A binder for this site on a bacterial HicA family toxin, part of an addiction module, faced a problem of mixed chemistry. Across the end of a helix, short strands and their connecting loops, nonpolar isoleucine and proline lay among charged arginine, lysine and glutamate. Covering such a surface meant burying hydrocarbon while leaving polar groups with either water or a hydrogen-bond partner.

The target sequence was: MTFWYHIGIINFMPRKIRQLIKDLEKAGFINRGGKGSHRNLIHPKGIAITISGKLGDDAKQYQEKEVQLKIKRSKK

The binder was a nanobody (VHH) with this starting sequence: QLQLQESGPGLVKPSETLSLTCTVSGGSVSNRDYVWSWIRQPPGKGLEWIGHIYHSGRANYNPSLENRVTISVDTSKNQFSLKLSSVTAADTAVYYCARIHLRSGSPEPSDYRGQGTLVTVSS

Backbone model:
């Protein structure tokens, strides 16, 4: 039985920080840099997000949720 | 002081190409510290990002529009432009150009936007 949870695709291929950044950039966020492993991204509509962690690290749940929320806001 | 001014036809017929220009004064479109962007606001709706162009000439477009949109830069006139092909009534909106600072390292937005220009798609 193939299980597609409410976050289905994530269960088969854990998301990397690199993928979160790519999703943000595809939605129009611009990477403005930052300190250490932190990246400050801004959307031309004025929406901001900070993402930390190495590009190869698995994203934490709170990072996934924040990215989803900010991308959704960029589309409203 | 930096100023961004949108210009172009306010009325475009369906199926034609919408063409807008943003004229930049008090700054340079070729400055590598900035990204130059187009956004729009359809009547009664929120802002929609169209795309932006880096100093390198690389552009990034909204996936919902990418097959119809081109953004380009004319350094000799200190302008950047938008072309949106095959327009319909859904493309009626106020169009804005904007500048976003790359090197700030700051989470705070400190960006400039033009006053906007209404483009109506109608027969």

All structures and outcomes described here came from computation, and none was measured. Residues were numbered sequentially along each chain, without an antibody numbering scheme.

In the starting model, binder residues V35 in CDR1, H52 in CDR2 and I100 in CDR3 gathered around target I30. The binder's framework W49 lay across target A27, G28, H43 and P44, and its S37 and I100 also touched P44. Binder L47 met target K45, and binder N60 hydrogen-bonded to the backbone of target E25. Other parts of CDR3 reached target R32 and N40, largely through backbone hydrogen bonds.

In trial 1, S110F in CDR3 was predicted to improve binding. The serine had only grazed target R32, whereas the phenylalanine rested against target P44. Binder P109 also settled onto target P44 and G46, while binder S37 left P44 and binder L47 left target K45. Aromatic rings pair well with the nonpolar ring of proline, which probably helped outweigh those losses. This variant became the running best.

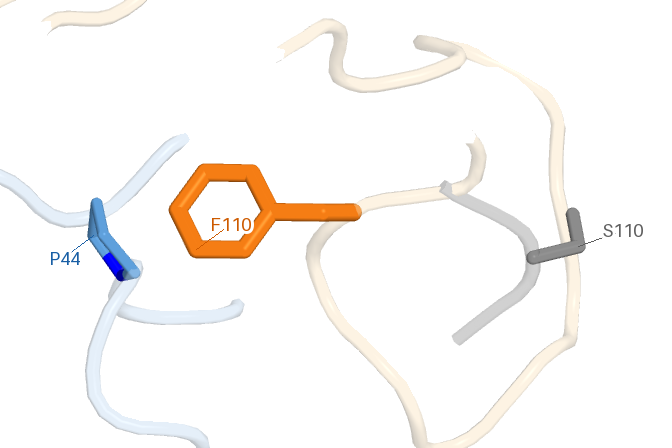
S110F beside target P44, with the old binder laid onto the new pose, the old side chain in gray, the new one in orange and the target's residues in blue. Throughout, dashed lines are the polar contacts of just the one model drawn; the text counts only contacts that most of the models share.

Trial 2 made F110Y, which was predicted to bind worse than the running best. Tyrosine kept the contact with target P44 and added a hydrogen bond to its backbone, and binder I100 also reached P44. These gains did not explain the result. One possibility was that stripping water from the hydroxyl cost more than the new bond repaid. F110 stayed.

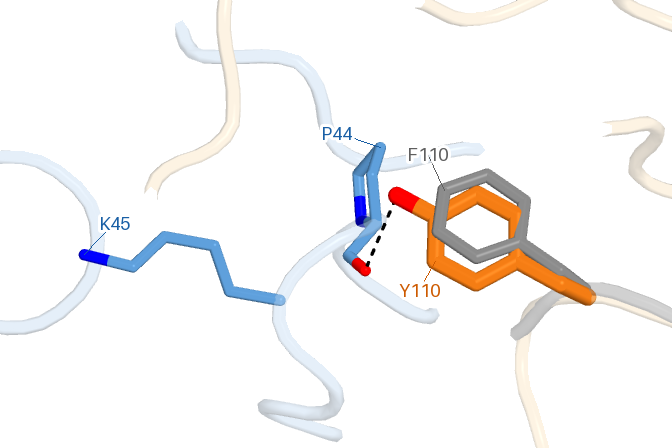
F110Y with target P44 and K45.

L102W, the CDR3 change in trial 3, was predicted to impair binding. The leucine had sat at the fringe of target I30, N31 and R32, and with tryptophan the binder could not be placed reliably. The large, rigid indole may have fitted poorly within the loop or against the target, and the change was dropped.

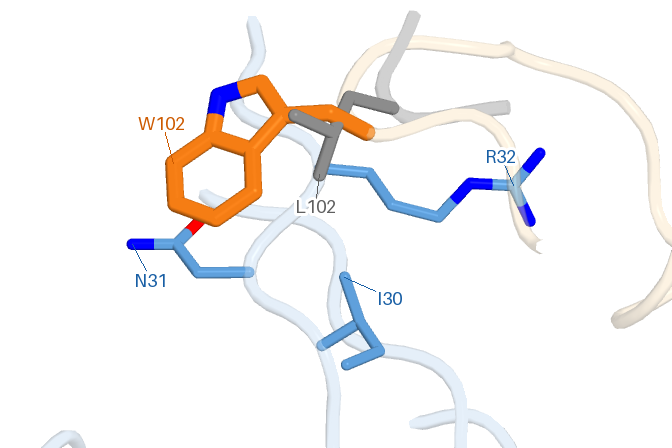
L102W with target I30, N31 and R32.

In trial 4, P109I in CDR3 left predicted binding about the same. Proline had touched target P44 and G46 and hydrogen-bonded through its backbone to target R32, while isoleucine lay against target I42 and P44. Binder S104 gained a hydrogen bond to R32 and binder N60 reached target G28, but binder W49 lost target A27. The exchange appeared roughly even, and P109 was retained.

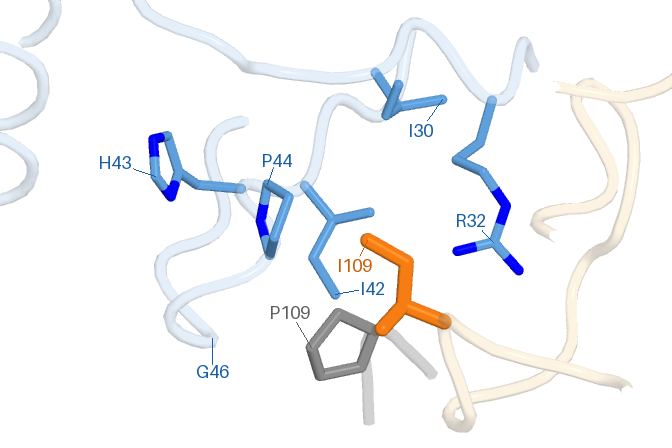
P109I with target I30, R32, I42, H43, P44 and G46.

Trial 5 introduced V35S in CDR1 and was predicted to diminish binding sharply. Valine had pressed against target I30, whereas the serine variant had no dependable binding position. A small polar side chain was probably a poor substitute for branched hydrocarbon next to an isoleucine. The running best kept V35.

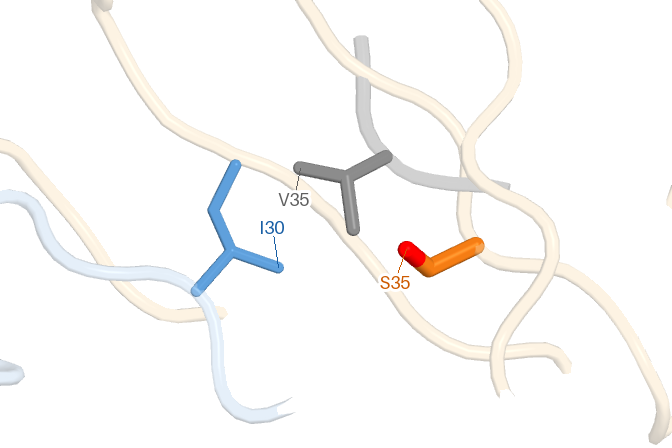
V35S with target I30.

With L102D in trial 6, the nanobody was predicted to bind far worse. Leucine's faint contacts with target I30, N31 and R32 gave way to an uncertain arrangement of the whole complex, even though a nearby arginine might seem to invite an acid. Taken with L102W, this suggested that leucine helped shape CDR3 in a way that neither a bulky ring nor a charge could match. L102 remained.

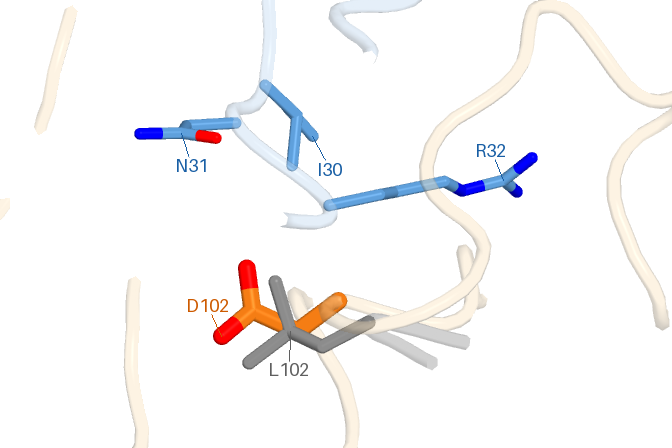
L102D with target I30, N31 and R32, the variant laid onto the earlier design's pose.

In trial 7, I100T in CDR3 was predicted to impair binding severely. Isoleucine had leaned on target I30, and no trustworthy pose emerged with threonine. Shortening the side chain and adding a hydroxyl may have weakened the nonpolar cluster around I30 in this version of the loop. The change was not carried forward.

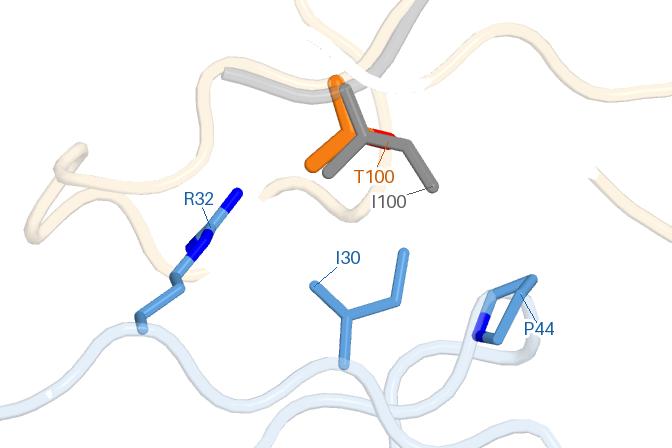
I100T with target I30, R32 and P44, the variant laid onto the earlier design's pose.

V35T followed in trial 8, and it was predicted to bind much worse. Threonine has nearly the shape of the valine that had touched target I30, yet the binder's placement became unreliable. Because this change essentially swapped a methyl for a hydroxyl, it pointed to polarity as the likely problem shared with V35S. Valine stayed.

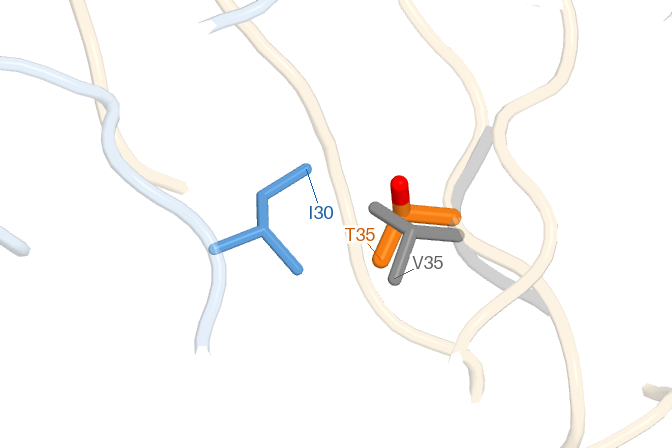
V35T with target I30.

Trial 9 brought H52W into CDR2, a change predicted to diminish binding greatly. Histidine had fitted against target G28 and I30, but the tryptophan variant could not be positioned with confidence. Glycine lets a partner come close to the target's backbone, so there may have been little room for a larger ring. H52 was kept.

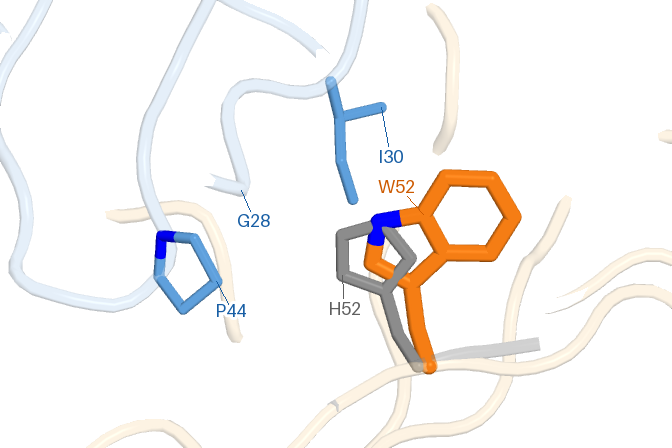
H52W with target G28, I30 and P44, the variant laid onto the earlier design's pose.

In trial 10, F110M was predicted to impair binding. Unlike phenylalanine on target P44, methionine found no lasting partner. Binder P109 also lost its backbone hydrogen bond to target R32, although binder L47 regained one to target K45 and binder I100 touched P44. A flexible nonpolar chain apparently could not stand in for the flat ring, and F110 remained.

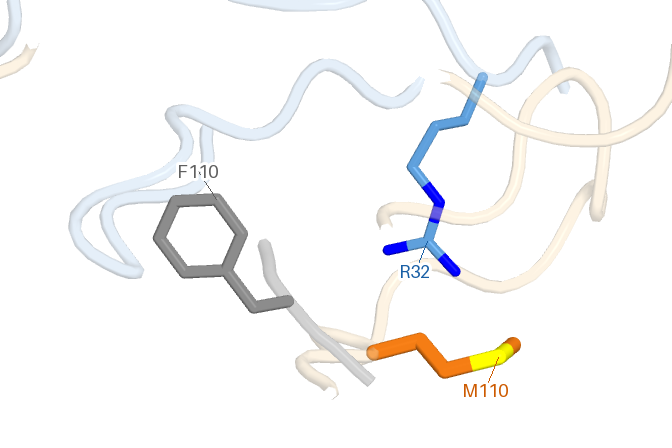
F110M with target R32, the old binder laid onto the new pose.

S104T, in CDR3, made no clear difference to predicted binding in trial 11. Serine and threonine both only brushed target R32, so the extra methyl seemed to find nothing to cover or collide with. The running best kept S104.

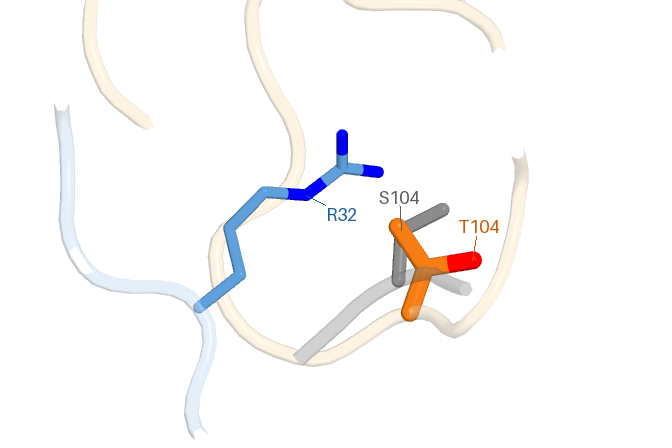
S104T with target R32.

Trial 12 made S106Q, also in CDR3, and this variant was predicted to bind worse. Both residues hydrogen-bonded to target R32 through the backbone, so the contacts offered no explanation. The longer side chain may have suited the loop's shape less well. S106 was retained.

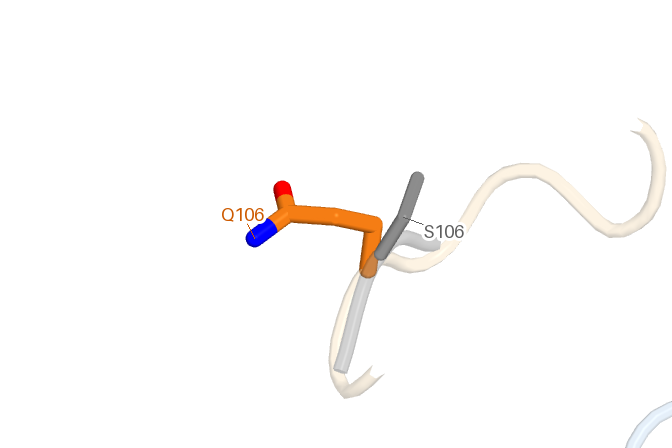
S106Q, with no target residue close enough to be drawn.

In trial 13, G105H in CDR3 was predicted to boost binding. Neither the glycine of the running best nor the new histidine held a steady contact with the target, leaving the cause unclear. Glycine allows unusual backbone freedom, and replacing it may have biased the loop toward its bound shape. The running best now carried S110F+G105H.

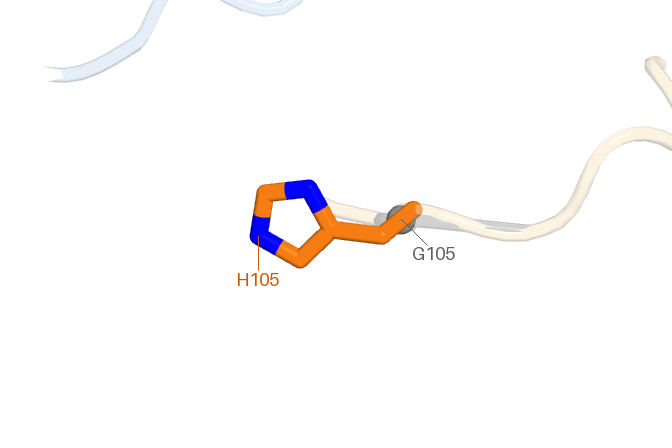
G105H, with no target residue near enough to show.

H101D, the CDR3 change in trial 14, was predicted to leave binding roughly unchanged. Histidine's backbone hydrogen bond to target R32 gave way to a glancing contact from aspartate, with no salt bridge, and binder P109 lost its backbone bond to R32 as well. Those bonds were apparently dispensable or offset by something else. H101 stayed.

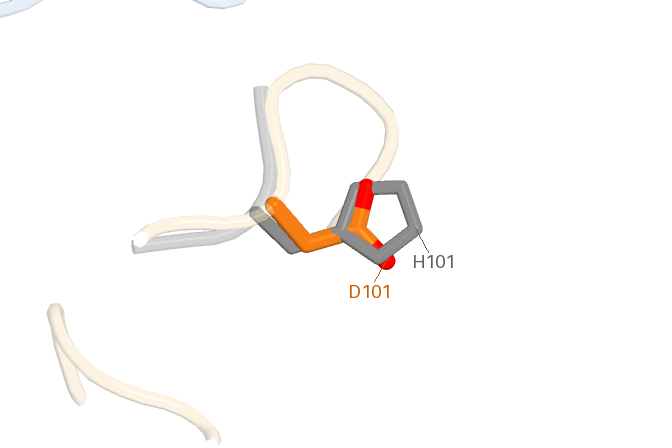
H101D, with no target residue close enough to be drawn.

With P109M, trial 15 produced a variant predicted to bind far worse. Like isoleucine earlier, methionine lay against target I42 and P44 and gave up proline's contacts with target R32 and G46. Again binder S104 bonded to R32, binder N60 reached target G28 and binder W49 lost target A27, and this time N60 also bonded to the backbone of target K26. A telling difference was that binder F110 came away from P44. The longer methionine may have displaced that ring, although the presence of H105 made the comparison with P109I imperfect. Proline was kept.

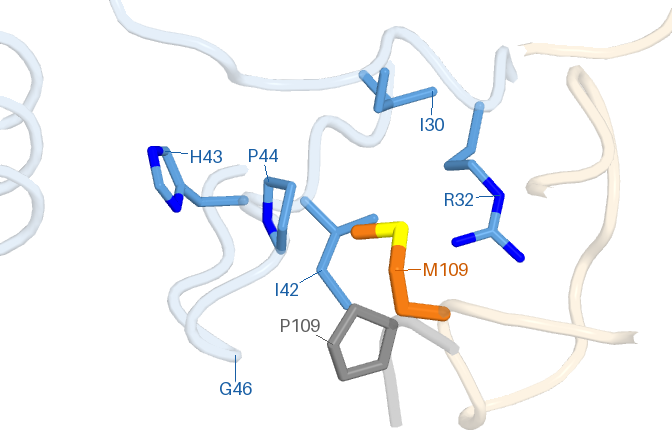
P109M with target I30, R32, I42, H43, P44 and G46.

In trial 16, R58Y in CDR2 was predicted to bind about as well as the running best. Neither arginine nor tyrosine engaged the target consistently in these models, which fitted a tolerant position at the rim of the interface. R58 remained.

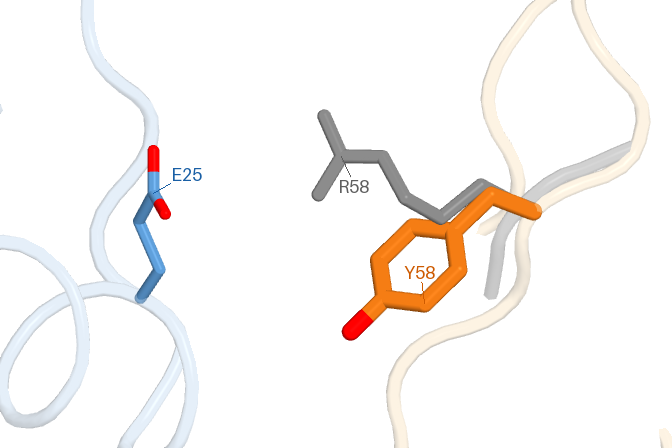
R58Y with target E25.

Trial 17 repeated I100T, and it was predicted to improve binding. Threonine kept isoleucine's contact with target I30. Binder W49 gained target K26 and lost target H43, binder H52 left I30, and binder H101 lost its backbone bond to target R32. These shifts did not readily explain the gain. The only sequence difference from trial 7 was G105H, so the altered loop may have accommodated threonine in a way the glycine-containing loop could not. The change joined the running best.

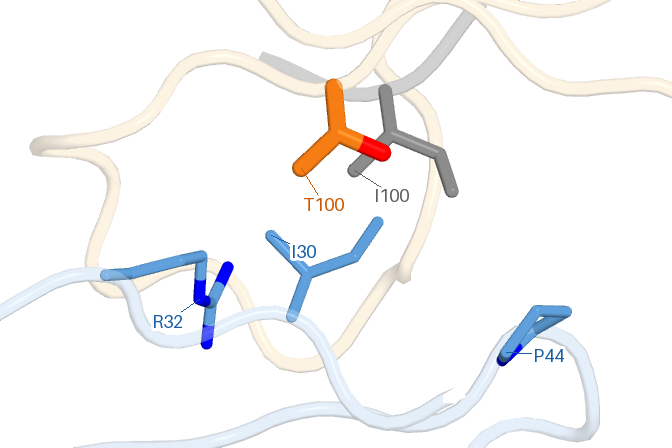
I100T with target I30, R32 and P44.

The best design overall was I100T+G105H+S110F. It was predicted to bind far better than the start, and its interface was modelled with moderate confidence.

Its sequence was: QLQLQESGPGLVKPSETLSLTCTVSGGSVSNRDYVWSWIRQPPGKGLEWIGHIYHSGRANYNPSLENRVTISVDTSKNQFSLKLSSVTAADTAVYYCARTHLRSHSPEPFDYRGQGTLVTVSS

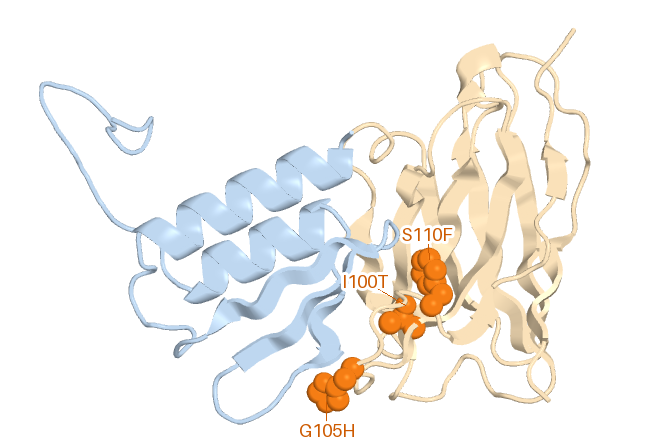
The whole final complex, with the target in pale blue, the binder in pale orange and the side chains that differ from the start as orange spheres.

The predictions favored a binder that covered target I30 and P44 with closely fitting side chains. At I30, they preferred nonpolar valine at binder position 35, joined at position 100 by isoleucine when position 105 was glycine, or by threonine when it was histidine. At P44, they preferred phenylalanine at binder position 110 over serine, tyrosine or methionine, with proline or isoleucine beside it at 109. Binder W49, which was never varied, spanned target K26, A27, G28 and P44, while the compact ring of binder H52 met G28.

Target R32 was served by the CDR3 backbone at binder S104 and S106, and the favored loop held L102, H105 and S106 even though their side chains made little direct contact. Binder R58 formed a salt bridge with target E25 in the final model, though its earlier replacement had been neutral. The predictions argued against hydroxyls at binder position 35, tryptophan at 52 or 102, aspartate at 102, glutamine at 106 and methionine at 109. They tended to reward nonpolar fit and a compatible CDR3 sequence more than added hydrogen bonds.